Q: The target is a MEDS domain-containing protein: MNSTAEPIPFGRSMLREHRHVCAFFSSAVEEYDALLPFICDGINCGQRAYHVLPSQHREDHLNWLRNAGVDVEKTMKSRQLEVALPEDTYLKTGRFDKDAMLVLIRDALKAGAGLGFPLTRMIAHAEMAVDDWKSGIEWAEYEMRLNSVLPNYDDPVICTFDVNLLTAPHAVDILRTHPMVIIGGVLIENSFFTSPQDFIREVRSRTGPSQSYRA

The starting nanobody, numbered sequentially: QVQLVESGGGLVQPGGSLRLSCAASGFTGEIERMGWYRQAPGKQRELVARFTATGNIRYADSVKGRFTISGDNAKNTVYLQMNSLKPEDTAVYYCNARAESDDPGEEPEEYWGQGTQVTVSS

Computed backbone of the complex, before any changes:
């Protein structure tokens, strides 16, 4: 059996060793134009699709998949396709919970392997945690932890962000915490990626009295 | 105390086979990845083969089709079956494991065995 991890196509690009991606979109049309080929390719080659998105977007998301030719009823029944809600997972307490999100990721990957799928393609809408970025520490710890864990797996994780819900400082911090980026539907290696340890040290220095740059 | 103990190295002629074993003990965190690296004289340590907790397997291009990695969860053991050995496979082979740290914000814990010598020569 050949289960060697192969590069994963995305548009005219490839996901190779680095498979933790931030994706910036300004509309649903832009998002699904970019992601539907990736999602459909995974499903059609027998891989699992695990998607985390807010409840108000769930039906529209499923309709985008149906219109692209995905048999949503069959794939959800077999658990090849699964849709999870932030409020049932990492926002269960009303605040971003980094430990719950890490558990979610590991549980989703284990469940896929336990069901016999050779790979899980995870897509998570992550803008829901924007309010929890006010301190910056907890999500910076999450991103550091995730960047330390995901290289141990072949499963890709795409974190999507609606740019209309971000401040520019948040968008820069998101860009600096992901080794791969999608902008304008184009996947590239992200030259702005900062080592997780350096990044969290920087974030911690922002909260000290002498380190505020807007004082 | 985490330990990784390799065995099965030795001297073999070209075209021969060896089976390396690595017994793992003492882990308190979940093991996310296990595998084999090798380091030949004057070269950097390189990945040979590894598997993840989700069952994904990766091989270096230079060993694909000749080496097979496998595990025995009941014995906490990982194996490397090396067939059709070539002189360029000569190296010290190290068992490696990565496990999630119990401490928030810490790097994954990485563990190495002591290494076992594999020599392929006439």

A: All structures and binding effects here are computed predictions, not measurements.

Q: What does p.Gly105Ser do in the binder's CDR3?

A: By the model, this design is less likely to bind. Neither version has a reliable pose, so contacts cannot say why. The starting design remains the current lead.

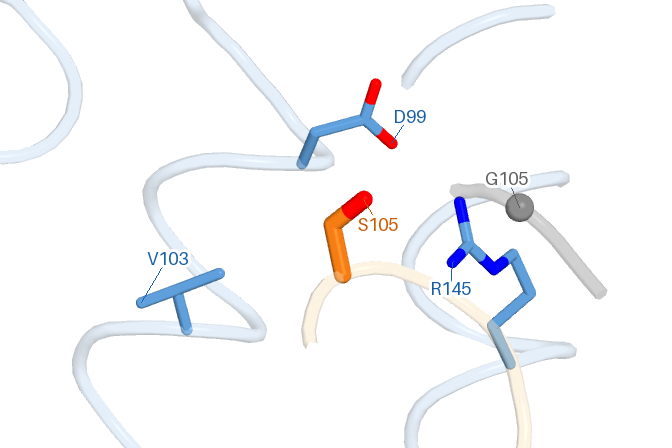
p.Gly105Ser near target Asp99, Val103 and Arg145, with the old binder overlaid on the new pose (old side chain gray, new orange, target blue). Here and below, any dashes link polar atoms that lie close in one sampled model; the text follows the consensus of the predictions, so the two can differ.

Q: And p.Thr52Ser/p.Asn56Val in CDR2?

A: The pair makes predicted binding less likely and is dropped. Placement stays uncertain, and neither edit can be blamed individually.

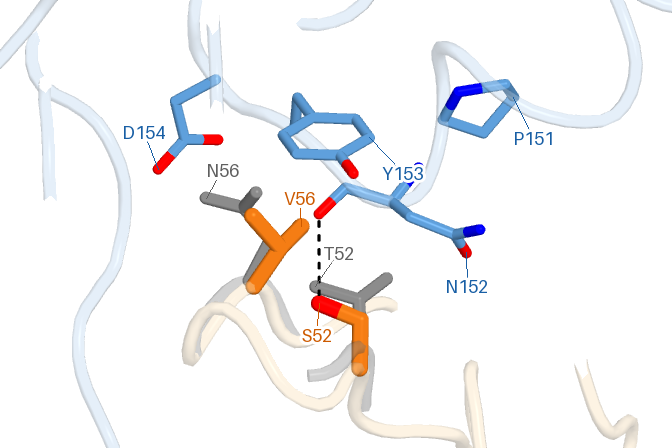
p.Thr52Ser/p.Asn56Val near target Pro151, Asn152, Tyr153 and Asp154, with the old binder overlaid on the new pose.

Q: What about p.Pro108Leu in CDR3?

A: It is less likely to bind than the current lead, by the model. Removing proline frees the backbone, but no dependable pose links that to the outcome.

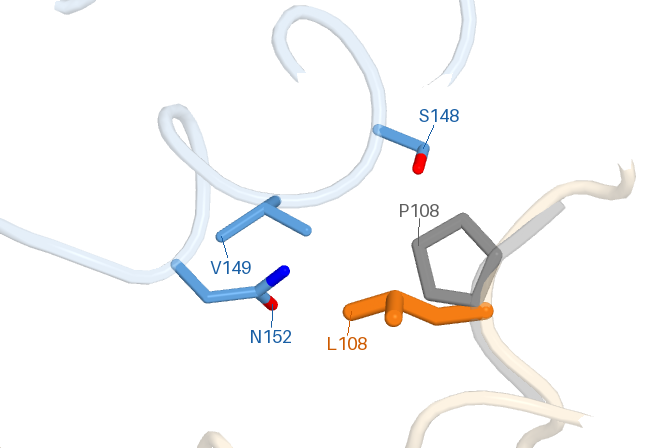
p.Pro108Leu beside target Ser148, Val149 and Asn152.

Q: How does p.Thr54Asn in CDR2 fare?

A: The model rates it less likely to bind, so threonine stays. The pose is still too uncertain to interpret.

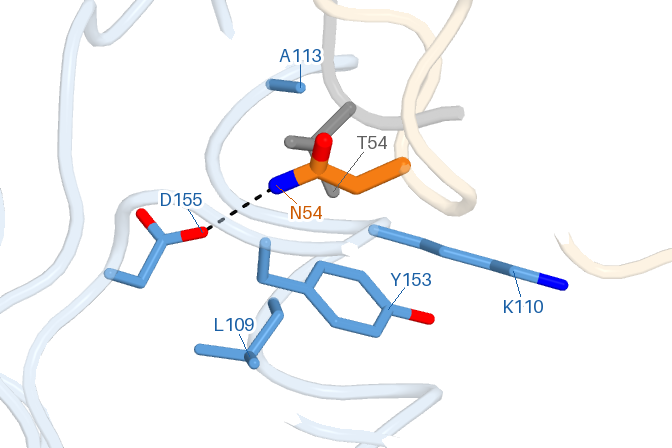
p.Thr54Asn near target Ala113, Tyr153 and Asp155.

Q: And p.Asn56Ser in the same loop?

A: This design is far more likely to bind, by the model, and becomes the current lead. A well-defined pose appears, with the binder's Ser56 resting against target Asp154 and hydrogen-bonding to it. A small hydroxyl side chain plausibly suits that carboxylate, whereas asparagine is longer and valine offers no side-chain hydrogen bond.

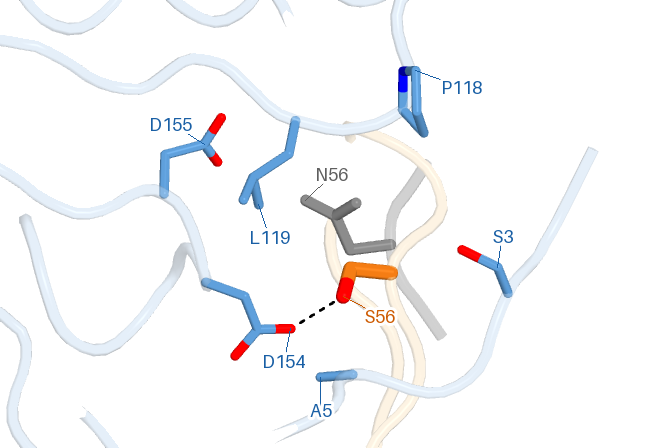
p.Asn56Ser near target Ser3, Ala5, Asp154 and Asp155.

Q: What does p.Glu106Val do in CDR3?

A: It is about as likely to bind, by the model, and is not kept. The glutamate only grazes target Arg106 and Arg145, and valine grazes just Arg145, so little seems lost or gained.

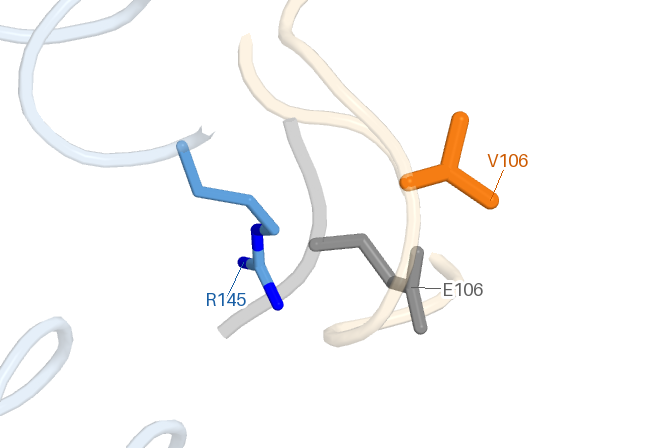
p.Glu106Val beside target Arg145.

Q: What about p.Ala99Thr/p.Glu100Gly, also in CDR3?

A: The model finds this design more likely to bind, making it the current lead. The binder's Ala99 has no lasting contact, whereas Thr99 hydrogen-bonds through its backbone to target Asn152. Gly100 gives up the glutamate's contact with target Arg106 and salt bridge to Lys110, but binder Glu32 now pairs with that lysine. Binder Ala53 also gains a backbone hydrogen bond with target Asn152 and contact with Tyr153, while a few contacts elsewhere lapse. The loops may settle better, though neither edit can be credited alone.

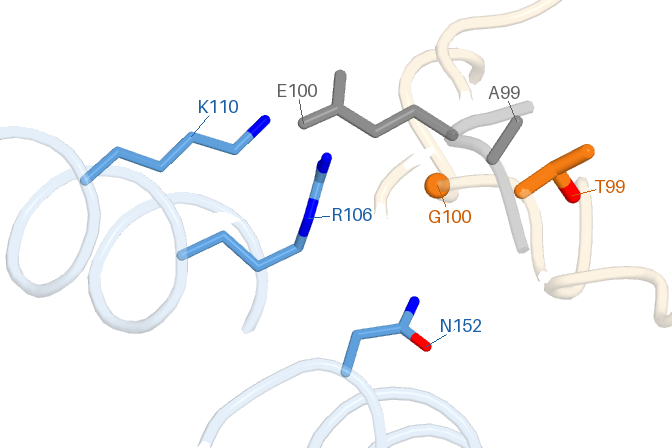
p.Ala99Thr/p.Glu100Gly near target Arg106, Lys110 and Asn152.

Q: And p.Arg58Trp/p.Arg98Asn, in CDR2 and CDR3?

A: Binding becomes less likely, by the model, so both arginines stay. Despite lying near the target's positive Arg19, binder Arg58 forms a salt bridge with target Asp154 and a hydrogen bond to the Arg16 backbone; tryptophan makes no persistent contact. Binder Arg98 touches target Pro151 and hydrogen-bonds to Asn152 and the Ser148 backbone, while the shorter asparagine merely leans on Asn152. The pose shifts, and either loss could be responsible.

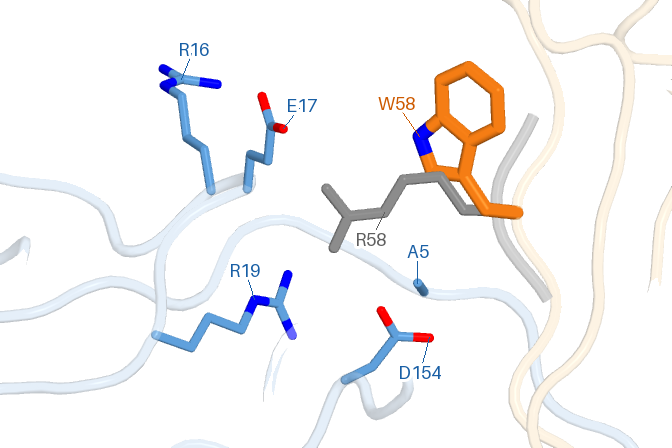
p.Arg58Trp near target Arg16, Glu17, Arg19 and Asp154.

Q: How does p.Ala53Ser in CDR2 compare?

A: It is less likely to bind, by the model, and is set aside. Alanine sits against target Tyr153 and shares a backbone hydrogen bond with Asn152. Serine loses that bond and only brushes the tyrosine, suggesting this spot prefers a nonpolar methyl group.

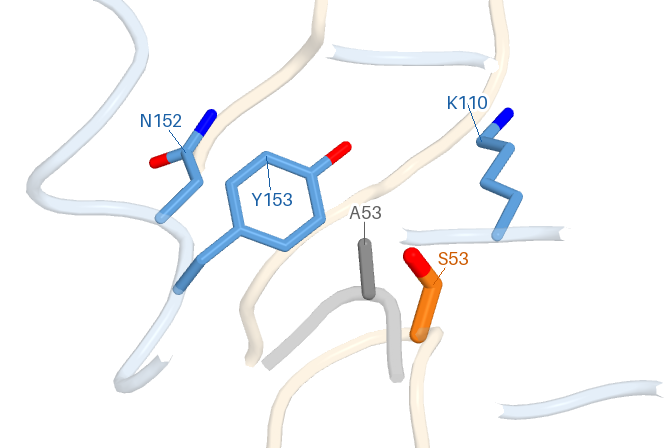
p.Ala53Ser beside target Lys110, Asn152 and Tyr153.

Q: What happens with p.Arg33Tyr in CDR1?

A: The model makes this design far less likely to bind, and it is discarded. Tyrosine still touches target Asn152 but loses arginine's hydrogen bond to the Pro151 backbone. Neighbouring binder Glu32 also loses hydrogen bonds to target Asn152 and Tyr153. Arginine's long, flexible donor side chain probably helps organize this patch.

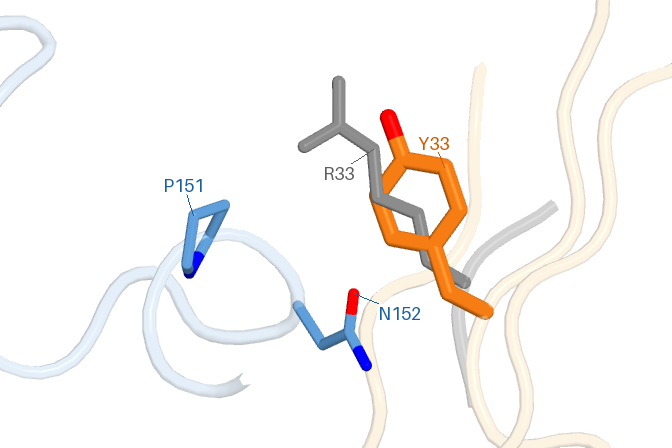
p.Arg33Tyr beside target Pro151 and Asn152.

Q: And p.Ser101Arg in CDR3?

A: Predicted binding is less likely, so serine stays. Both residues hydrogen-bond through their backbone to target Arg106, but binder Ala53 loses its hold on target Asn152 and Tyr153. Extra positive charge near a target arginine may be unwelcome, though the contacts do not establish that.

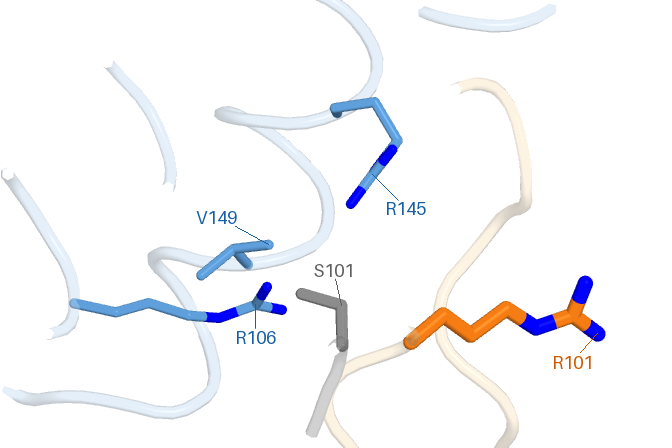
p.Ser101Arg near target Arg106, Arg145 and Val149.

Q: What about p.Arg33Met/p.Pro108Leu, in CDR1 and CDR3?

A: This design is far less likely to bind, by the model, and the current lead stands. Methionine, like tyrosine, touches target Asn152 without bonding to the Pro151 backbone. Leucine keeps proline's contacts with target Ser148 and Val149, while binder Thr99 loses its bond to Asn152. Losing Arg33 is a plausible cause, but p.Pro108Leu also fares worse alone in the starting design, so both may contribute.

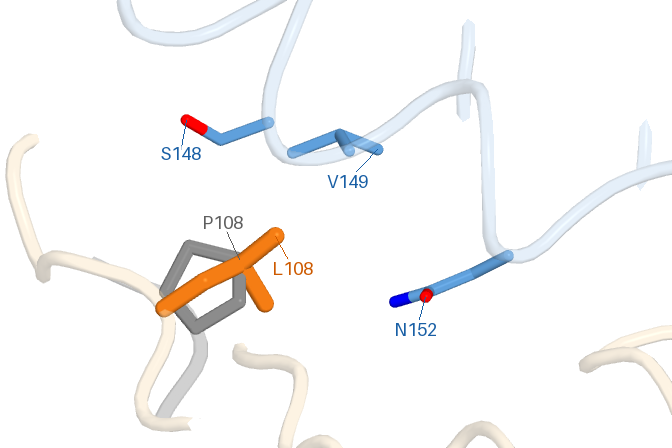
p.Pro108Leu beside target Ser148, Val149 and Asn152.

Q: What does p.Glu106Val do on the current lead?

A: Here it is more likely to bind, by the model, and takes over as the current lead. Valine only skims target Arg145, giving up the glutamate's backbone hydrogen bond to it, and binder Glu32 loses its bond to target Tyr153. However, binder Pro104 gains contact with target Leu102. Since the same edit is neutral before p.Ala99Thr/p.Glu100Gly, the benefit may depend on how the surrounding loop sits.

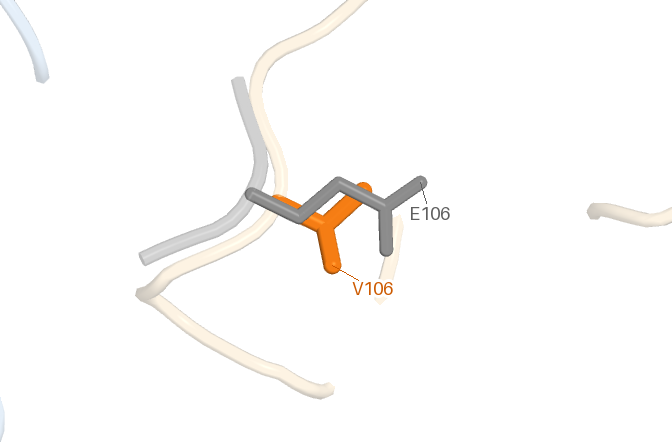
p.Glu106Val, with no target residue near enough to draw.

Q: And p.Gly105Ser in this background?

A: The model finds it about equally likely to bind, so glycine stays. Both residues make only glancing contact with target Arg145, and a new contact between binder Arg58 and target Glu17 brings no evident benefit.

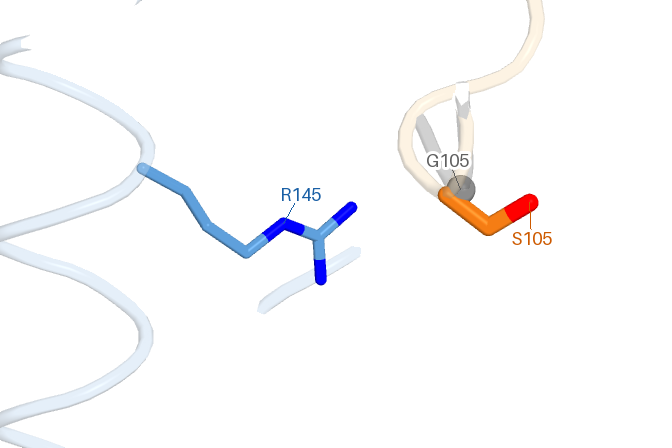
p.Gly105Ser beside target Arg145.

Q: How does p.Asp103Asn in CDR3 fare?

A: It is less likely to bind, by the model, and is not kept. Aspartate has no stable target contact and asparagine just grazes target Arg145, yet binder Pro104 loses contact with target Leu102 and Val103. Aspartate may act indirectly, shaping the loop that presents the proline.

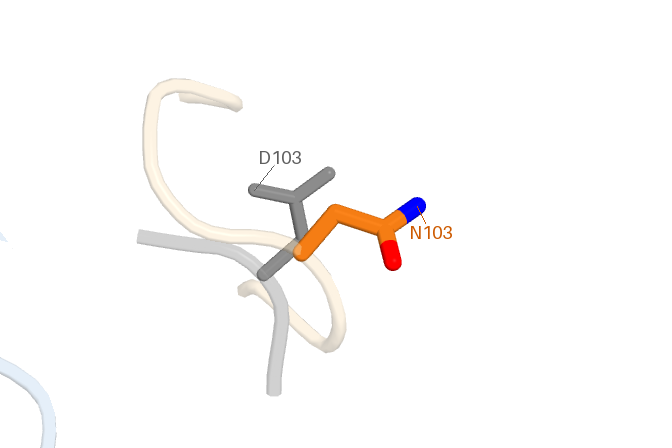
p.Asp103Asn, with no target residue near enough to draw.

Q: Which design is best overall?

A: The one carrying p.Asn56Ser/p.Ala99Thr/p.Glu100Gly/p.Glu106Val. By the model, it is far more likely to bind than the start, with a confidently predicted interface.

Its sequence: QVQLVESGGGLVQPGGSLRLSCAASGFTGEIERMGWYRQAPGKQRELVARFTATGSIRYADSVKGRFTISGDNAKNTVYLQMNSLKPEDTAVYYCNARTGSDDPGVEPEEYWGQGTQVTVSS

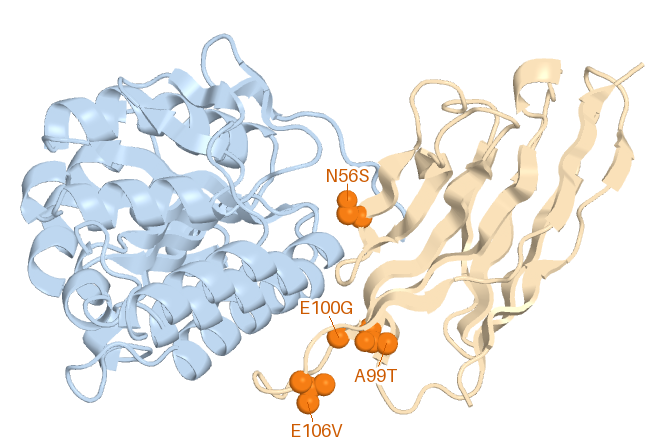
The final complex, target pale blue and binder pale orange, with side chains that differ from the start as orange spheres.

Q: What does this target want from a binder?

A: The predictions favor a polar network around target Pro151 through Asp154. Binder Arg33 and Arg98 donate hydrogen bonds to the target backbone, while Glu32, Ala53, Arg98 and Thr99 bond to target Asn152. Target Asp154 suits a small hydroxyl at binder position 56, with salt bridges from Arg50 and Arg58. Target Tyr153 suits alanine at binder position 53.

The target's positive Arg106, Lys110 and Arg145 are met by acidic side chains: binder Glu30, Glu32, Asp102 and Glu107. Binder Pro104 supplies nonpolar contact with target Leu102 and Val103, and Pro108 with Val149. Binder Thr99 with Gly100, and Val106 alongside them, are favored, perhaps for loop shape.

The predictions argue most strongly against replacing binder Arg33. They also disfavor swapping out Arg58 and Arg98 together, serine at 53, arginine at 101, and asparagine in place of Asp103.